The target was a bacterial DUF503 domain-containing protein: MVVGVLILELYIPDSGSLKGKRKEIKSIKDRLRSNFNVSVSEVDNQELWQRSSIGVAVAGSDVSQVKETIDKIESFVERNWAHLLLETRRELMNLGV

The starting binder was an antibody Fv: VH: QVQLVQSGAEVKKPGASVKVSCKASGYGSTVRSLNWVRQAPGQGLEWMGWIMLNSNIADYAQKVQGRVTMTADTSTSTAYMDLRSLRSDDTAVYYCARRNRGLPTQLGLVWGQGTTVTVSS VL: DIVMTQTPLSLSVTPGQPASISCKSSQSLLISEGNSLLYWYLQKPGQPPQLLIYEASNRFSGVPDRFSGSGSGTDFTLKISRVEAEDVGIYYCMQFLQFPLTFGQGTKVEIK

The site combined helical target residues (K67, D71, K72, E74, S75, E78, R79 and A82 to L84), strand residues (Y11, R51, L86 to T88 and R90) and loops (P13, D14, L48 to Q50 and L85). Binder residues are labelled heavy or light here, and unlabelled residues are the target's. Numbering is sequential along each chain and follows no antibody scheme. Nothing was measured in a laboratory: both the structures and the outcomes were computed.

With heavy S55->K / heavy D59->W / light S32->R put into the starting binder, predicted affinity fell. Neither version could be placed reliably on the target, so contacts offered no explanation. All three substitutions made the net charge more positive, but their effects could not be separated. The start remained the current lead.

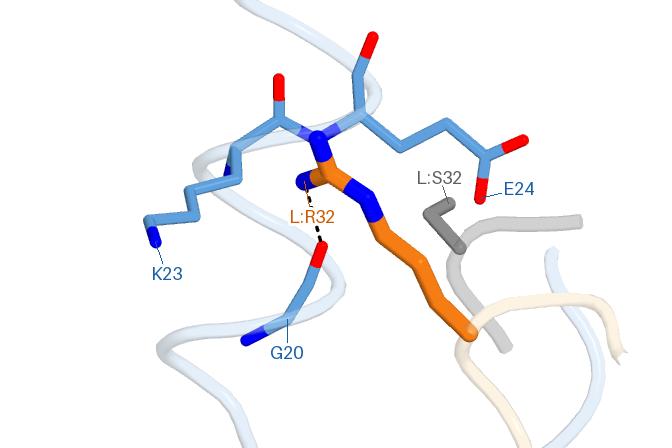
Light S32->R near target G20, K23 and E24, with the old side chain in gray, the new one in orange and target residues in blue. Throughout, dashed lines are the polar contacts of just the one model drawn; only those that persist from model to model count as bonds in the text.

Heavy I57->D, compared with the current lead, produced tighter predicted binding and was carried forward. The Fv now had a well-defined placement, in which this CDR-H2 aspartate formed a salt bridge with K72 and lay against S75, hydrogen bonding to it. A carboxylate plausibly suited this polar helix face better than isoleucine, whose side chain can make neither bond.

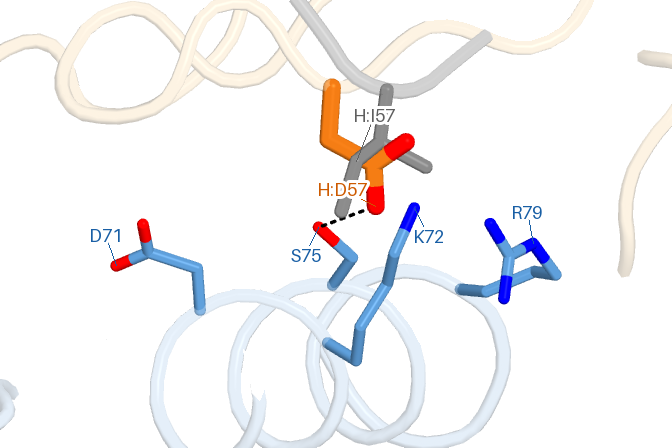
Heavy I57->D beside target D71, K72, S75 and R79.

For heavy P104->F, the computed binding verdict was unfavorable. The CDR-H3 proline had rested against Y11, whereas with phenylalanine the binder's placement became uncertain. Proline may have held the loop in a useful shape, or the larger ring may not have fitted. Proline stayed.

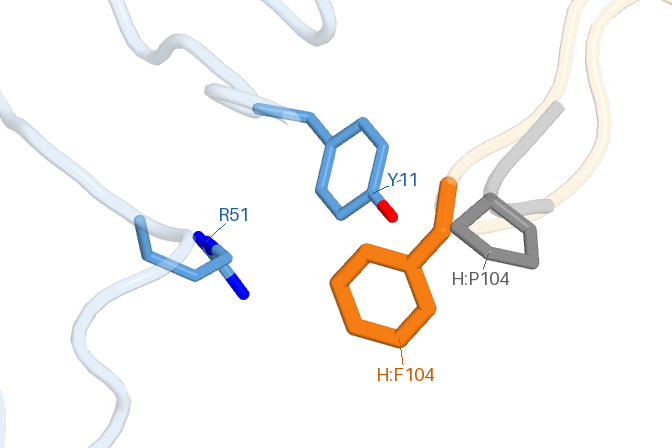
Heavy P104->F with target Y11 and R51.

The predicted change in binding for heavy S55->N was negligible. Both side chains lay against D71 from CDR-H2. Elsewhere, heavy R101 gained a salt bridge to E78 and light S32 a hydrogen bond to E24, while heavy D57 lost its bridge to K72. The exchange brought no net benefit, and serine was retained.

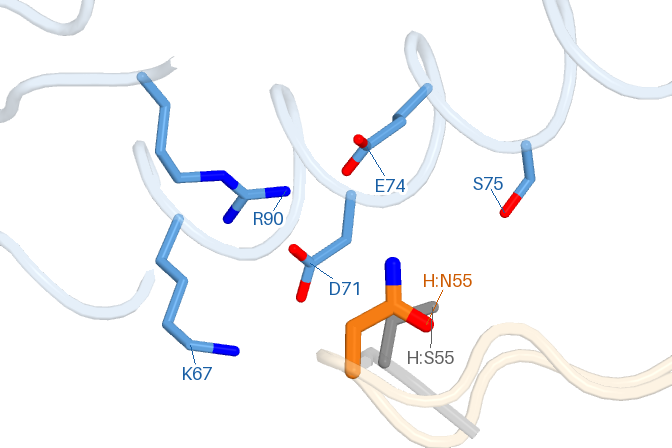
Heavy S55->N among target K67, D71, E74, S75 and R90.

With heavy M52->Y, affinity was expected to stay put. Tyrosine covered E74, S75 and E78, as the CDR-H2 methionine had, and added a hydrogen bond to E74. Heavy R101 paired with E78, but heavy R32 let go of L85 and heavy D57 lost its K72 bridge. Gains and losses may have cancelled, and the current lead stood.

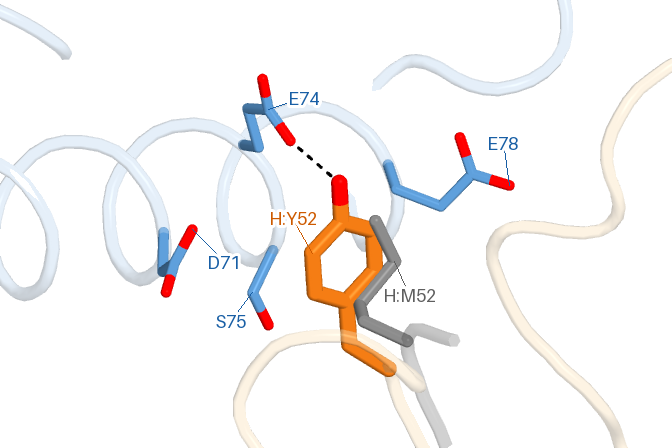
Heavy M52->Y facing target D71, E74, S75 and E78.

When heavy T105->H went into the binder, predicted affinity rose, and this candidate became the current lead. Neither residue held a steady contact with the target. Its CDR-H3 neighbor, heavy Q106, gained a hydrogen bond to the backbone of H83, which suggested an indirect effect through loop shape.

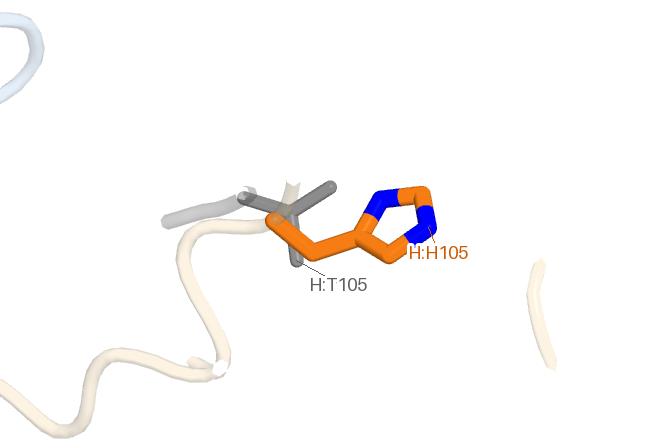
Heavy T105->H, with no target residue near enough to be drawn.

Set against that lead, heavy R32->N gave tighter modelled binding and was kept. The CDR-H1 arginine had formed a salt bridge with E78 and bonded to the backbone of L85 and L86. Asparagine instead hydrogen bonded to E74 and T88, and the Fv shifted. Heavy R99 took over the E78 bridge, heavy V31 settled on L85 and the heavy N54 backbone reached K67, although light-chain packing on H83 and R79 was reduced. The shorter polar side chain may have let its neighbors fit better.

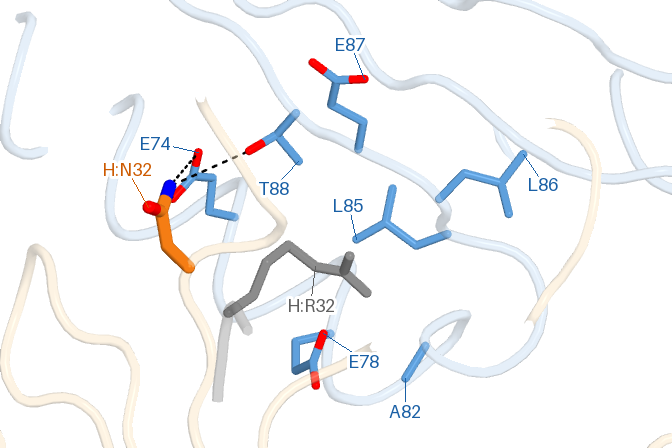
Heavy R32->N with target E74, E78, A82 and L85 to T88.

On heavy D57->S / light L97->E / light F99->M, the predicted binding verdict was strongly unfavorable, and the candidate was dropped. No reliable placement remained. In the current lead, heavy D57 bonded to S75, while in CDR-L3 light L97 lay on H83 and light F99 on E78 and A82. Losing the aspartate was a plausible cause, but this candidate did not isolate it.

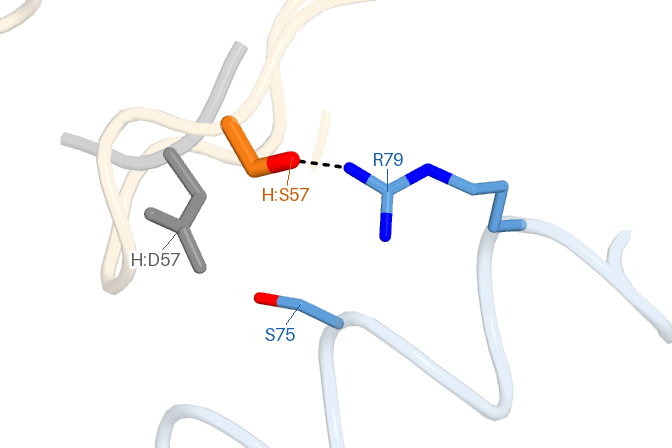
Heavy D57->S near target S75 and R79.

The computed change for heavy V31->Y / heavy N32->I / light E33->L was a decrease in binding, so none was adopted. Heavy Y31 lost valine's contacts with L85 and E87, and heavy I32 traded asparagine's hydrogen bonds for packing on E74, E78, L85 and E87. In CDR-L1, light L33 reached I12, K21, E24 and L84, where glutamate had only grazed S15 and G16. The Fv moved, and heavy D57 left S75. The added packing apparently did not repay the lost polar contacts.

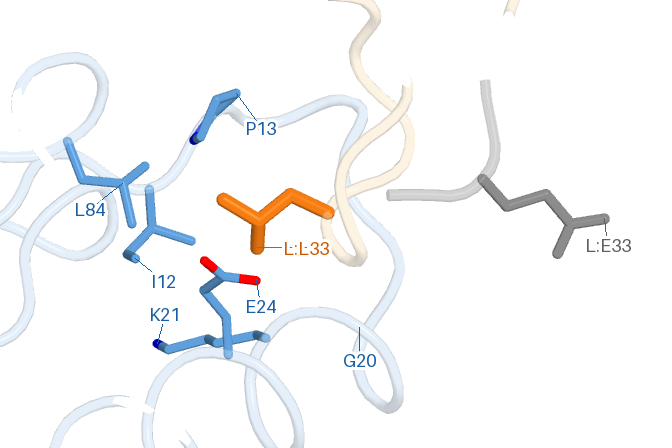
Light E33->L near target I12, P13, G20, K21, E24 and L84, with the old binder laid onto the new pose.

With heavy H105->L, affinity was expected to drop sharply. Histidine had only brushed Y11 and L86, and leucine brushed Y11, so direct contacts did not explain the size of the loss. Despite some new contacts elsewhere, heavy V31 left L85, heavy N32 lost its bond to E74 and heavy N54 its bond to K67. This again suggested an indirect role for the histidine, which stayed.

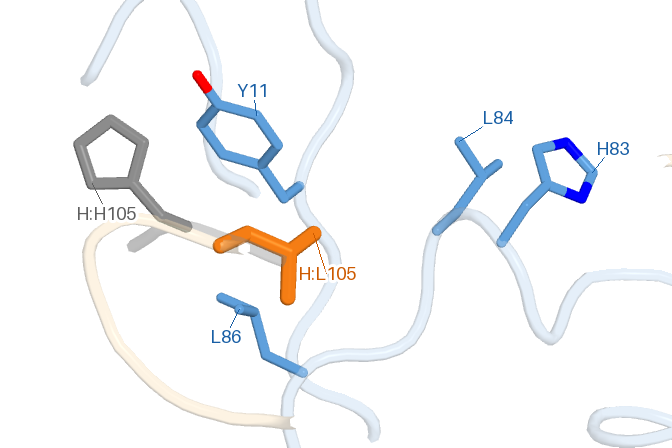
Heavy H105->L with target Y11, H83, L84 and L86.

Putting light N35->F / light L37->M / light F99->Y into the binder raised predicted affinity, and all three were carried forward. In CDR-L1, light F35 gave up asparagine's hydrogen bond to Y11 and lay against P13 and Q50, while light M37 covered H83 as leucine had. Light Y99 kept the ring's contacts with E78 and A82 and added a hydrogen bond to E78. That bond was a plausible source of the gain, though the tyrosine was never tested alone.

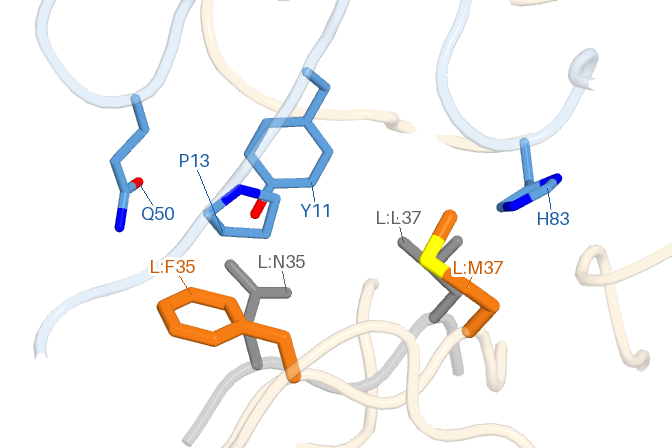
Light N35->F / light L37->M beside target Y11, P13, Q50 and H83.

Heavy D57->T produced far looser predicted binding than the current lead and was rejected. Aspartate had hydrogen bonded to S75, and with threonine the complex was no longer well defined. Isoleucine, serine and threonine here had all gone with uncertain placement, which pointed to a need for the carboxylate, even though its K72 bridge had not persisted.

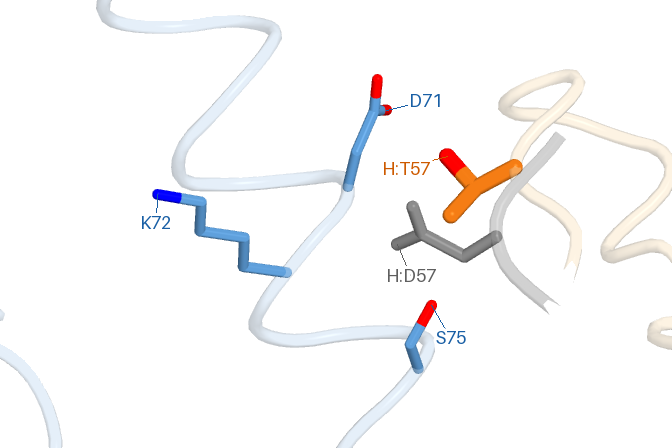
Heavy D57->T near target D71, K72 and S75.

For light L97->Q, the modelled binding verdict was neutral. Glutamine lost leucine's packing on H83 but kept the hydrogen bond made through its own backbone, and heavy Q106 gained contact with L86. The leucine's packing therefore seemed dispensable, but the current lead was unchanged.

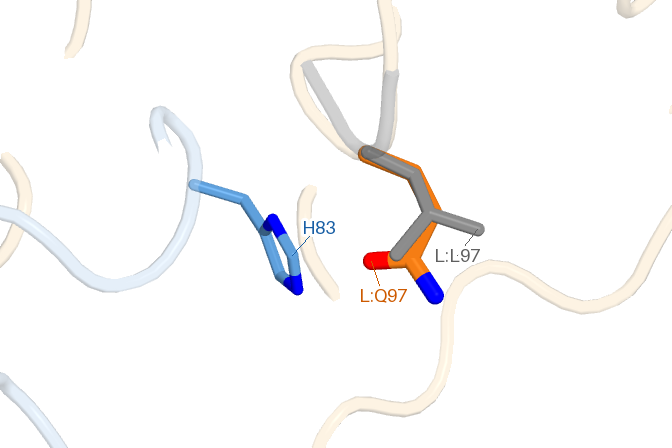
Light L97->Q next to target H83.

The predicted change for heavy M52->Y, now tried in the newer lead, was a decrease in binding. Tyrosine again bonded to E74, and it added S75 to methionine's contacts with E74 and E78. Despite gains nearby, heavy N32 lost its own bond to E74, heavy T30 its backbone pairing with T88 and heavy R99 its bond to the A82 backbone. A ring tolerated earlier may have crowded the shifted interface. Methionine stayed.

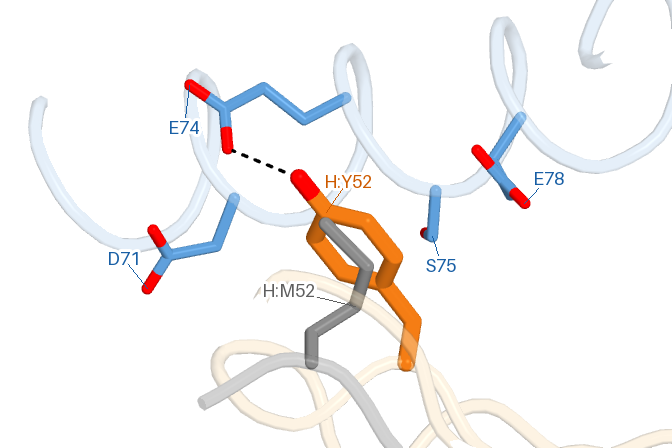
Heavy M52->Y alongside target D71, E74, S75 and E78.

With heavy S33->H / heavy R99->Y / light F35->H, affinity was expected to fall steeply, and the candidate was set aside. The binder could no longer be positioned with confidence. Heavy S33 had hydrogen bonded to E78, heavy R99 had formed a salt bridge with it, and light F35 had touched P13 and Q50. Replacing those partners of E78 with bulky rings was the likeliest cause, though no substitution was isolated.

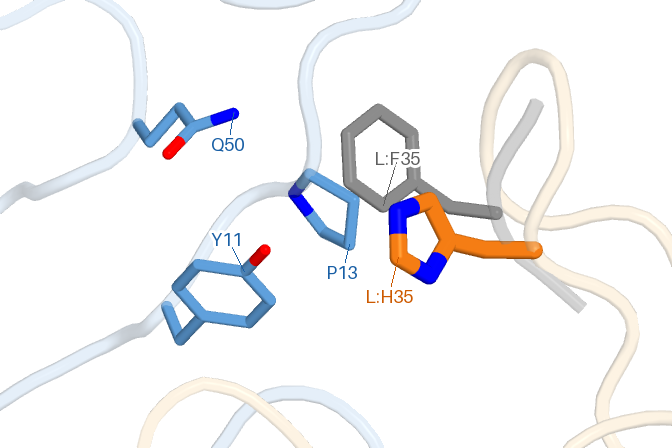
Light F35->H with target Y11, P13 and Q50.

When light F35->N restored the original residue, predicted affinity held. Asparagine only skimmed Y11 and P13, where phenylalanine had rested on P13 and Q50, and light I31 picked up H83. The earlier light-chain gain therefore probably came from light M37, light Y99 or both. The current lead kept phenylalanine.

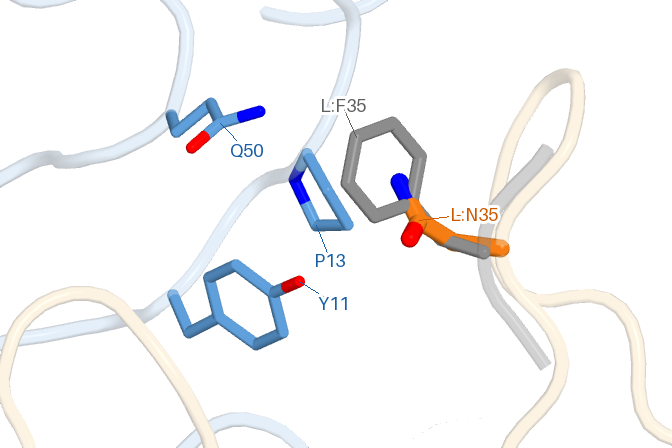
Light F35->N near target Y11, P13 and Q50.

The best design carried heavy R32->N / heavy I57->D / heavy T105->H / light N35->F / light L37->M / light F99->Y. It had a confidently modelled interface and was predicted to bind far better than the start.

Its sequence was: VH: QVQLVQSGAEVKKPGASVKVSCKASGYGSTVNSLNWVRQAPGQGLEWMGWIMLNSNDADYAQKVQGRVTMTADTSTSTAYMDLRSLRSDDTAVYYCARRNRGLPHQLGLVWGQGTTVTVSS VL: DIVMTQTPLSLSVTPGQPASISCKSSQSLLISEGFSMLYWYLQKPGQPPQLLIYEASNRFSGVPDRFSGSGSGTDFTLKISRVEAEDVGIYYCMQFLQYPLTFGQGTKVEIK

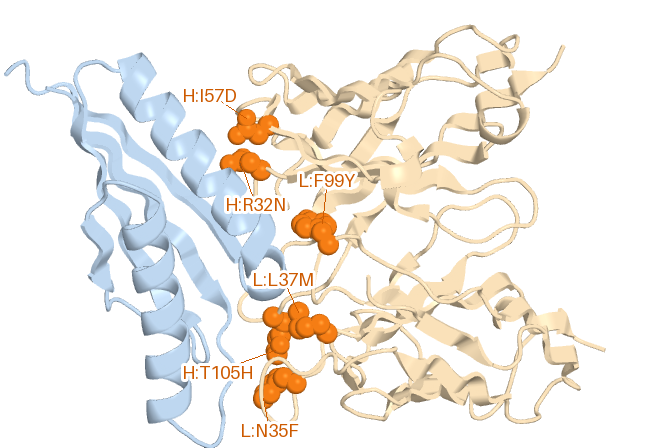
The whole final complex, with the target in pale blue, the binder in pale orange and side chains that differ from the start as orange spheres.

The predictions favored a binder that met the target's E74, S75, E78 and R79 with matched polar groups: aspartate at heavy 57 for S75, and a short amide at heavy 32 for E74. In the best design, heavy D59 paired with R79, while small heavy S33, cationic heavy R99 and aromatic light Y99 surrounded E78, with heavy W50 and heavy M52 packed alongside. Heavy T30, heavy V31 and heavy Q106 held the stretch from A82 to T88, largely through its backbone, and the light chain covered Y11, P13 and H83. Proline at heavy 104 and histidine at heavy 105 were preferred, probably for loop shape.

Heavy 55, light 35 and light 97 tolerated the single substitutions tried. The predictions argued against uncharged residues at heavy 57, phenylalanine at heavy 104, leucine at heavy 105 and, in the later interface, tyrosine at heavy 52. On the weaker evidence of combined substitutions, they also disfavored rings at heavy 33 and heavy 99, and trading the hydrogen bonds of CDR-H1 for hydrophobic bulk.